Side-chain swaps in a minibinder against a Knr4/Smi1-like domain

The target is a Knr4/Smi1-like domain-containing protein from Hahella.

Target sequence: MSKPADFIQKWREQGHPFHPPATVDAVKHTFSHCGLHATQDILEFYLACDGMSDFGAGLIRFWPLAEIAARAPDRSKYGVLFADYLLESELYRLKPKDEYTTLVYRDYFGGSEPQLVSQSLGEFLQRVDTENL

Starting binder sequence: MSPEELERKKAEMDREEAELKEAYRKAKKENRRLKKKGGSALSDEEVDEQFRGKFRRFIEKYPPVYEALFKLEAEQ

Predicted starting complex, target first:
């Protein structure tokens, strides 16, 4: 399975507007602030990029750590918001499963309970890469 | 919903989503061209807000498909 950094490299080469990498301390601080563990796959993602600008393609956008922290107060049991699709029509959450791996949930308007869509961040990024959201 | 009906509805949904995404990309591109020529009055935020509404209405249009997909995922 491809690692998060591999997807980020591929997408940078395709011209997607990713920010420079975050630091280990920034990632851990942000997730600790949200009451969550920064899993290994989360670290691998943010050590490759600090999300992306909200201008550009606009269809899938991974949030910078600062934006994650700003949106964290909702305290959902499904984890912290970290990305949006279709201009915030669908939101995605990271819910750490263990020391190594986060679950990814989809949260959307319409009143439905958030849905588990991936067992790991790498699996989720594969879905994004193949447009299987 | 039967599996065959779900497959057809999912394909219809995917086609409409792709059309909306392409329309958005074209609208943003054309608006930037008009801004360079001094034409369009729409801000980037105004274009995004129009499409945010369109995407929300698209999501709301397909509740039976989303419900069926949700049930399948829950039963895995």
């Amino acid at each position: 399975m491809s690692k998060p950094a591999d997807f980020i490299q591929k997408w940078r080469e395709q011209g997607h507007p990713f920010h420079p990498p975050a630091t280990v301390d920034a990632v851990k601080h942000t997730f600790s602030h949200c009451g969550l563990h920064a899993t290994q796959d989360i670290l691998e993602f943010y050590l490759a990029c600090d999300g992306m600008s909200d201008f550009g393609a606009g269809l899938i956008r991974f949030w910078p750590l600062a934006e994650i922290a700003a949106r964290a107060p909702d305290r959902s049991k499904y984890g912290v918001l970290f990305a949006d699709y279709l201009l915030e029509s669908e939101l995605y959450r990271l819910k750490p499963k263990d020391e190594y791996t986060t679950l990814v949930y989809r949260d959307y308007f319409g009143g439905s309970e958030p849905q588990l869509v991936s067992q790991s961040l790498g699996e989720f990024l594969q879905r994004v890469d193949t447009e299987n959201l | 919903m039967s599996p065959e009906e779900l497959e057809r509805k999912k394909a219809e949904m995917d086609r409409e989503e792709a059309e909306l995404k392409e329309a958005y990309r074209k609208a943003k591109k054309e608006n930037r061209r008009l801004k360079k020529k001094g034409g369009s009055a729409l801000s980037d935020e105004e274009v995004d807000e129009q499409f945010r509404g369109k995407f929300r209405r698209f999501i709301e249009k397909y509740p039976p498909v989303y419900e069926a997909l949700f049930k399948l995922e829950a039963e895995q």

All structures and binding effects described here are computed predictions, and none has been measured.

1. Following E60A, the binder is predicted to hold the target about as tightly as the starting design, which remains the current lead. Position 60 lies in the binder's second helix, where neither glutamate nor alanine keeps up a contact with the target. The lost charge appears to contribute little to the interface.

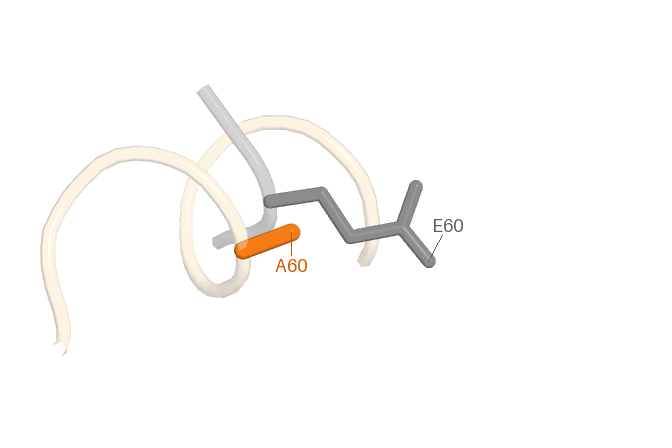
The E60A swap, with no target residue near enough to draw; close-ups show the old side chain in gray, the new one in orange and target residues in blue. Throughout, dashed lines are the polar contacts of just the one model drawn; only those that persist from model to model count as bonds in the text.

2. The predicted affinity with I59V shows no real departure from the current lead, and the swap is not kept. In the second helix, isoleucine rests against target E90 and Y108, while the shorter valine meets target S89 and E90. Both are branched and nonpolar, and the site seems to tolerate trading one neighbor for another.

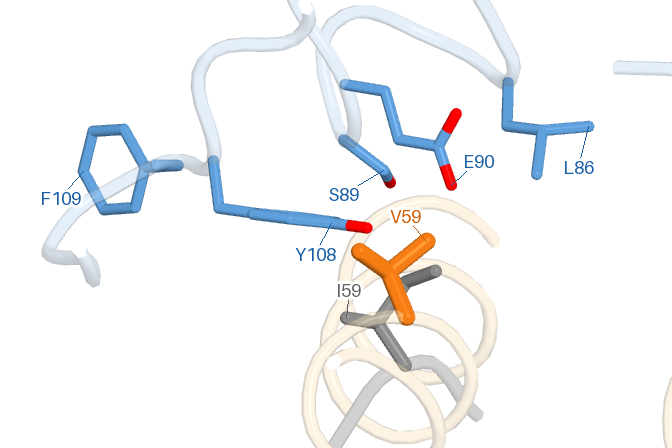
The I59V swap beside target L86, S89, E90, Y108 and F109.

3. The modelled effect of E17D is unfavorable for binding, so the current lead stands. Binder E17, in the first helix, forms a hydrogen bond with target Y85, whereas the aspartate variant cannot be placed reliably on the target. Aspartate keeps the charge but is one carbon shorter, so it may fall short of the tyrosine while offering little nonpolar surface in return.

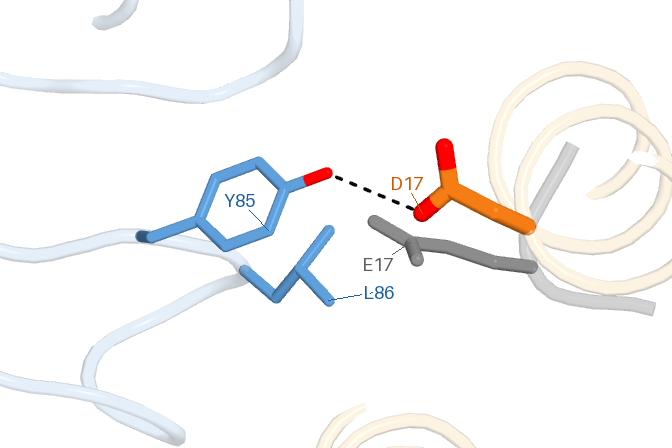
The E17D swap beside target Y85 and L86.

4. The F70D variant shows essentially unchanged predicted binding and is set aside. Phenylalanine at this second-helix position lies against target Q115. Aspartate retains that contact and adds a salt bridge to target R106 and a hydrogen bond to target Y108. These polar gains may only repay the loss of the ring and the cost of drawing a charge out of water.

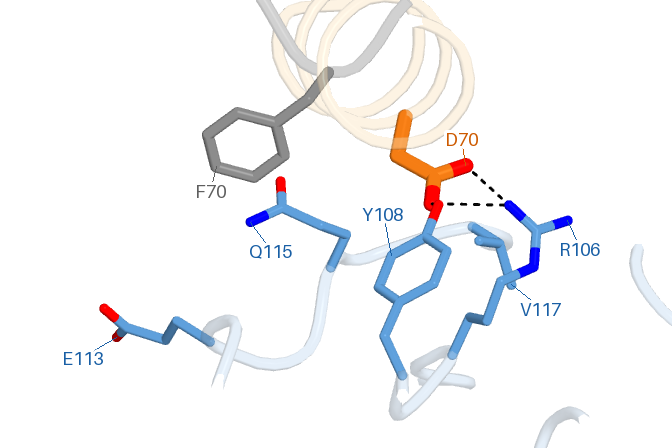
The F70D swap among target R106, Y108, E113, Q115 and V117.

5. E17L yields a binder expected to grip the target more firmly, and it becomes the current lead. The first-helix glutamate gives up its hydrogen bond to target Y85, and leucine settles against target L86, which binder K21 no longer touches. Taken with the aspartate result, this suggests that the site rewards reach and nonpolar surface more than negative charge. Leucine also favors a helix, which may help.

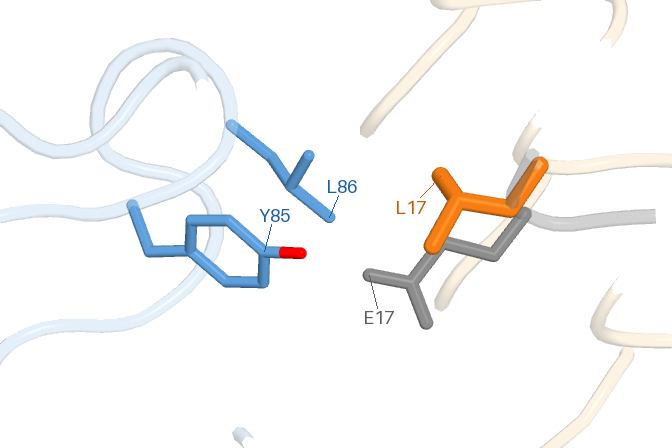
The E17L swap beside target Y85 and L86.

6. According to the prediction, F55Q probably lowers affinity sharply, and it is discarded. Binder F55 projects from the second helix onto target L59, L86 and L87, a patch of leucines well suited to an aromatic ring. With glutamine, no dependable binding arrangement emerges. A polar amide is likely a poor cover for this greasy surface, which points to the phenylalanine as an anchor.

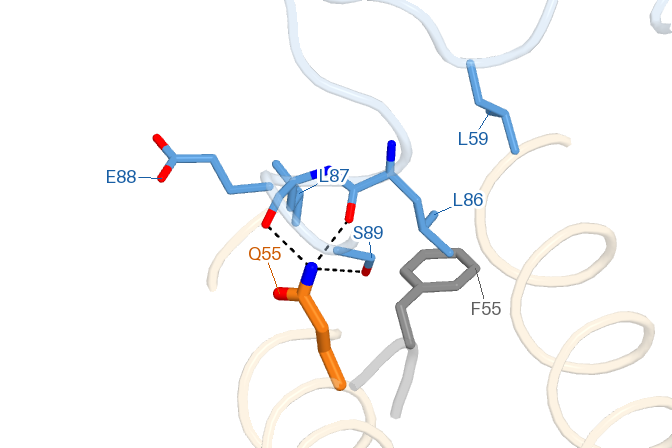
The F55Q swap near target L59, L86, L87, E88 and S89.

7. After D48I, the binder is predicted to bind far less tightly than the current lead, so aspartate stays. Binder D48, in the second helix, only grazes the target's F55 and L87, and the isoleucine variant has no trustworthy placement. Such faint contacts do not explain so large a decline, particularly as a nonpolar residue might seem to suit these neighbors.

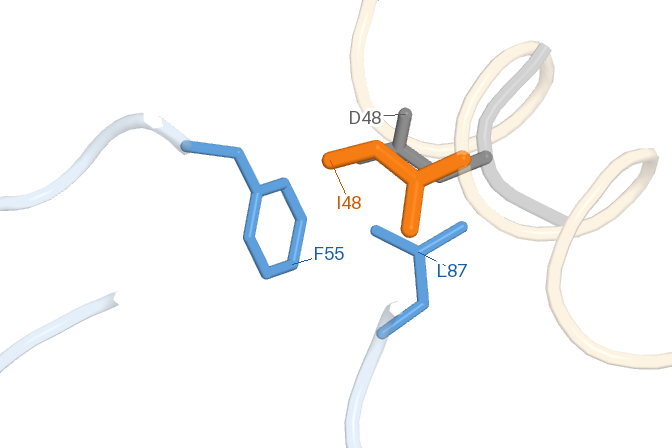
The D48I swap near target F55 and L87, with the variant laid onto the earlier design's pose.

8. For F70M, the computed affinity marks a steep decline from the current lead, and the swap is dropped. In this lead, the second-helix phenylalanine sits against target R106, Y108 and Q115; with methionine, the position of the binder becomes uncertain. A simple need for an aromatic ring cannot be the reason, since aspartate is tolerated here, albeit in the starting design. Methionine may offer neither a flat ring nor the polar bonds that can replace one.

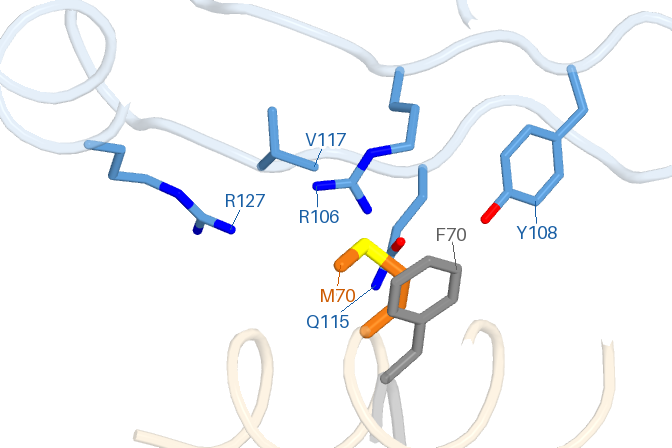
The F70M swap among target R106, Y108, Q115, V117 and R127, with the variant laid onto the earlier design's pose.

9. F51E is predicted to be strongly unfavorable for binding and is not carried forward. Binder F51, in the second helix, makes only glancing contact with target L87, yet the glutamate variant finds no convincing fit to the target. That contact alone accounts poorly for the result. The ring may instead support the binder's own fold, or shelter the edge of the nonpolar interface.

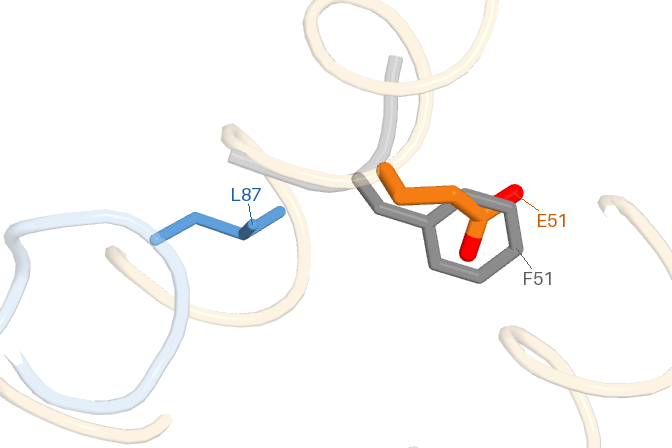
The F51E swap near target L87, with the variant superimposed on the earlier design's pose.

10. The F51R variant shows much poorer predicted binding, leaving the current lead in place. Arginine replaces the same ring that brushes target L87, and again the complex cannot be modelled with confidence. Because opposite charges fare alike, the likelier cause is the loss of a bulky nonpolar residue, or the presence of any charge at this spot.

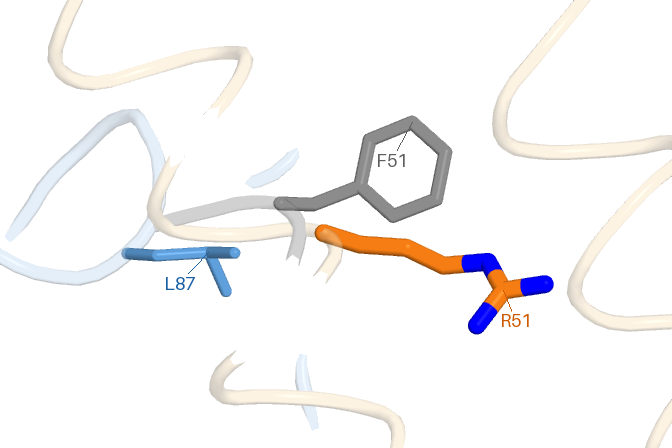
The F51R swap near target L87, with the variant superimposed on the earlier design's pose.

11. Y66I gives a binder whose computed grip is far weaker than that of the current lead, and it is rejected. The second-helix tyrosine, hydrogen-bonded to target E90 in the starting design, only skims target E90 and Y108 in this lead. The isoleucine variant lacks a reliable placement. Short, branched and without a polar tip, isoleucine may be unable to reach or satisfy the polar groups nearby.

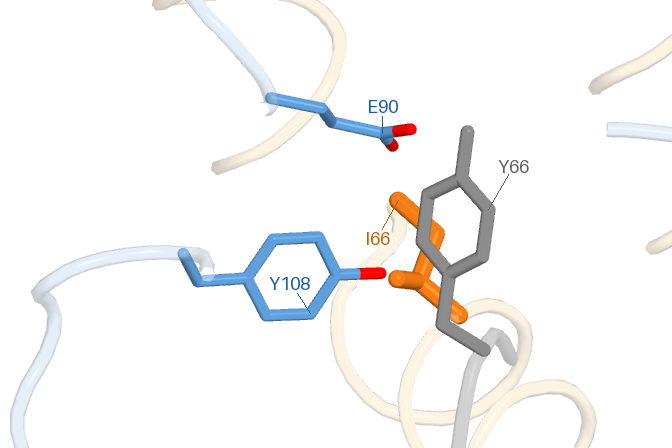
The Y66I swap near target E90 and Y108, with the variant laid onto the earlier design's pose.

12. In the model, P63H probably raises affinity, and this variant takes over as the current lead, retaining E17L. Proline has no lasting contact with the target, whereas histidine lies against target Y108. Farther along the binder, E73 gains a hydrogen bond to target N132. The new ring contact may explain the gain, but removing a proline could also regularize the second helix, and this swap cannot separate the two effects.

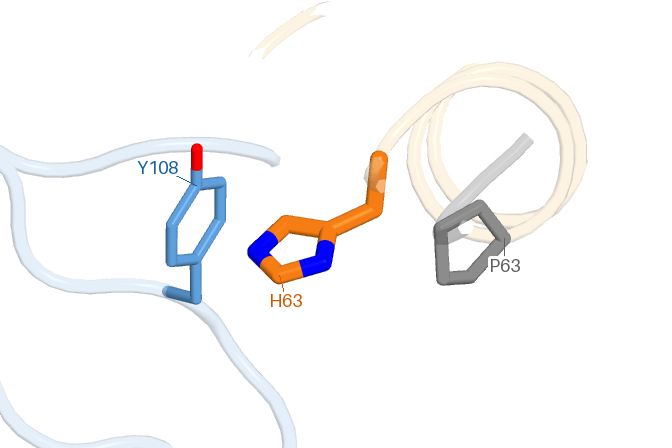
The P63H swap beside target Y108.

13. With Y66K, the binder is expected to bind more tightly, and the swap joins E17L and P63H in the current lead. Just before the swap, the tyrosine touches target L133 and hydrogen-bonds to its backbone. Lysine keeps that bond and forms a salt bridge with target E90, although it also approaches the like charge of target R106. Elsewhere, binder F58 gains contact with target L86 and binder I59 with target S89, while binder R52 loses a hydrogen bond to the backbone of target L87. Tyrosine, isoleucine and lysine together suggest a preference for a long side chain with a hydrogen-bond donor at its tip, helped here by a positive charge.

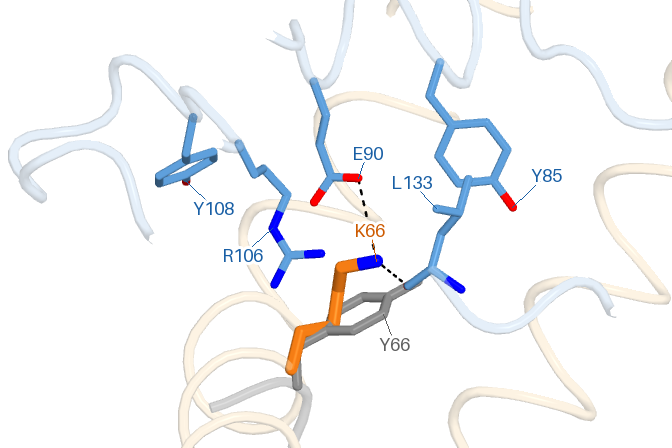
The Y66K swap among target Y85, E90, R106, Y108 and L133.

14. The predicted affinity with Y24W is about level with the current lead, which keeps its tyrosine. From the first helix, tyrosine covers target L59 and L87, while tryptophan covers the target's F55 and L59. Binder R52 also regains its hydrogen bond to the backbone of target L87. Either aromatic residue appears to suit this nonpolar patch, with the larger ring shifting the contacts for no clear benefit.

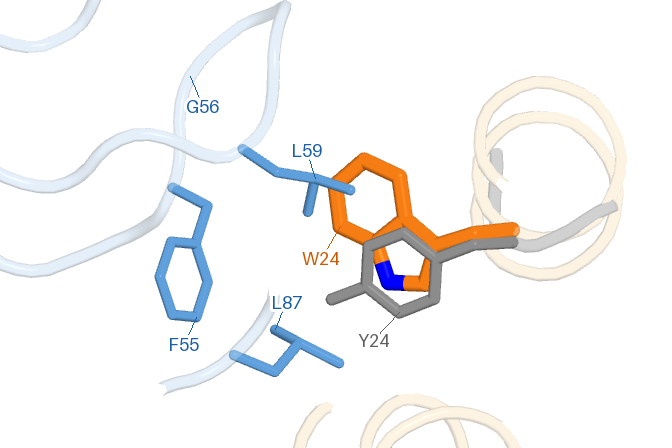
The Y24W swap beside target F55, G56, L59 and L87.

15. The computed effect of E73R is highly unfavorable for binding, and the swap is not adopted. In the current lead, E73, late in the second helix, forms a salt bridge with target R127. The arginine variant docks differently, pairing with target D107 and touching target F109 while lying close to the positive target R93. Reversing the charge plausibly turns attraction to R127 into repulsion, and the new contacts do not appear to compensate.

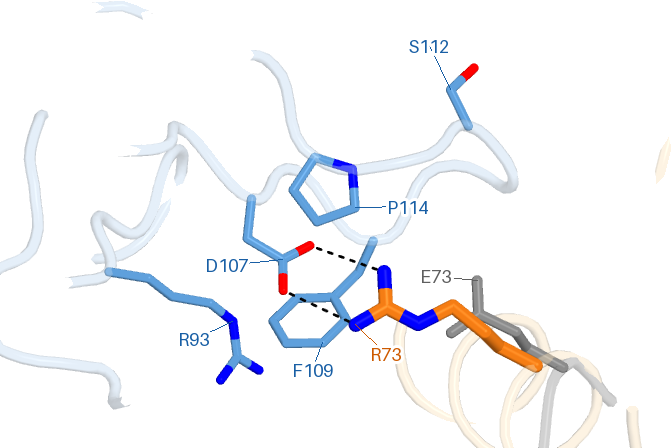
The E73R swap near target R93, D107, F109, S112 and P114, with the old binder laid onto the new pose.

16. The K21P variant shows poorer predicted binding, so the current lead is retained. In the first helix, lysine lies along target L59 and Y85 and hydrogen-bonds to the tyrosine, while proline keeps only the L59 contact. Binder L17 also loses touch with target L86, although binder E67 gains contact with target Q115. Proline lacks lysine's reach and cannot donate a backbone hydrogen bond, so it probably both removes contacts and distorts the helix.

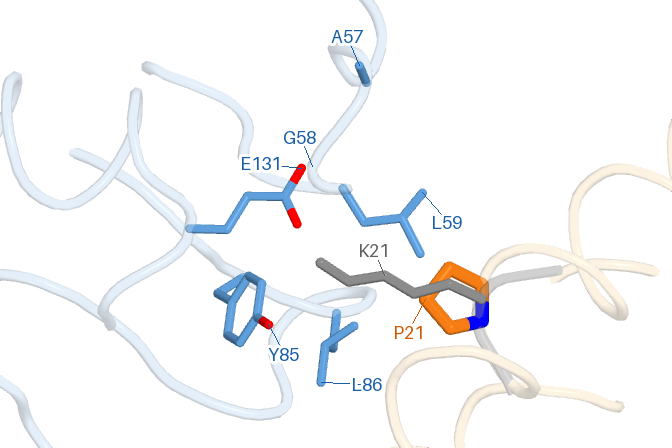
The K21P swap among target A57, G58, L59, Y85, L86 and E131.

The best design overall carries E17L, P63H and Y66K, and is predicted to bind far better than the starting design, with a confidently modelled interface.

Final binder sequence: MSPEELERKKAEMDRELAELKEAYRKAKKENRRLKKKGGSALSDEEVDEQFRGKFRRFIEKYHPVKEALFKLEAEQ

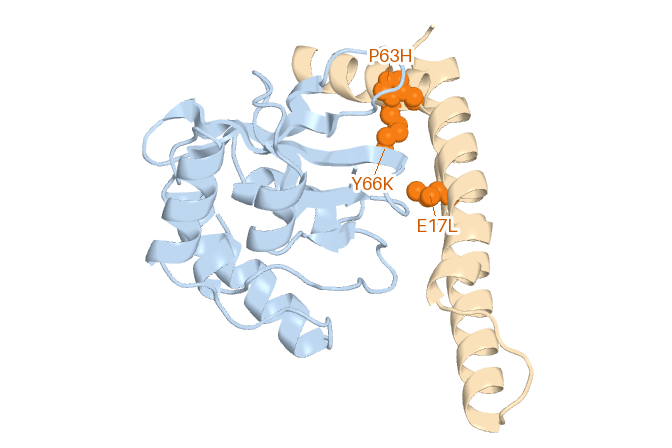
The whole final complex, with the target in pale blue, the binder in pale orange and the side chains that differ from the start as orange spheres.

The predictions favor a binder that covers the target's L59, L86 and L87 with nonpolar side chains. Binder F55 is central, supported by leucine at 17, tyrosine or tryptophan at 24, F58, and isoleucine or valine at 59. Binder K21 adds a long side chain that reaches target Y85, and the backbone of binder R56 hydrogen-bonds to target S89.

Along the rest of the second helix, the predictions favor rings and matched polar groups. Binder H63 meets target Y108 and, like binder E67, hydrogen-bonds to target S112. Lysine at 66 pairs with target E90, and glutamate at 73 with target R127. Binder F70 rests against target R106, Q115, V117 and R127, though aspartate serves about as well in the starting design.

The predictions disfavor glutamine at binder position 55, aspartate at 17, proline at 21, isoleucine at 66, methionine at 70 and arginine at 73. They also caution against judging a position by its contacts alone: binder D48 and F51 scarcely meet the target, yet isoleucine at 48, or either charge at 51, greatly weakens modelled binding.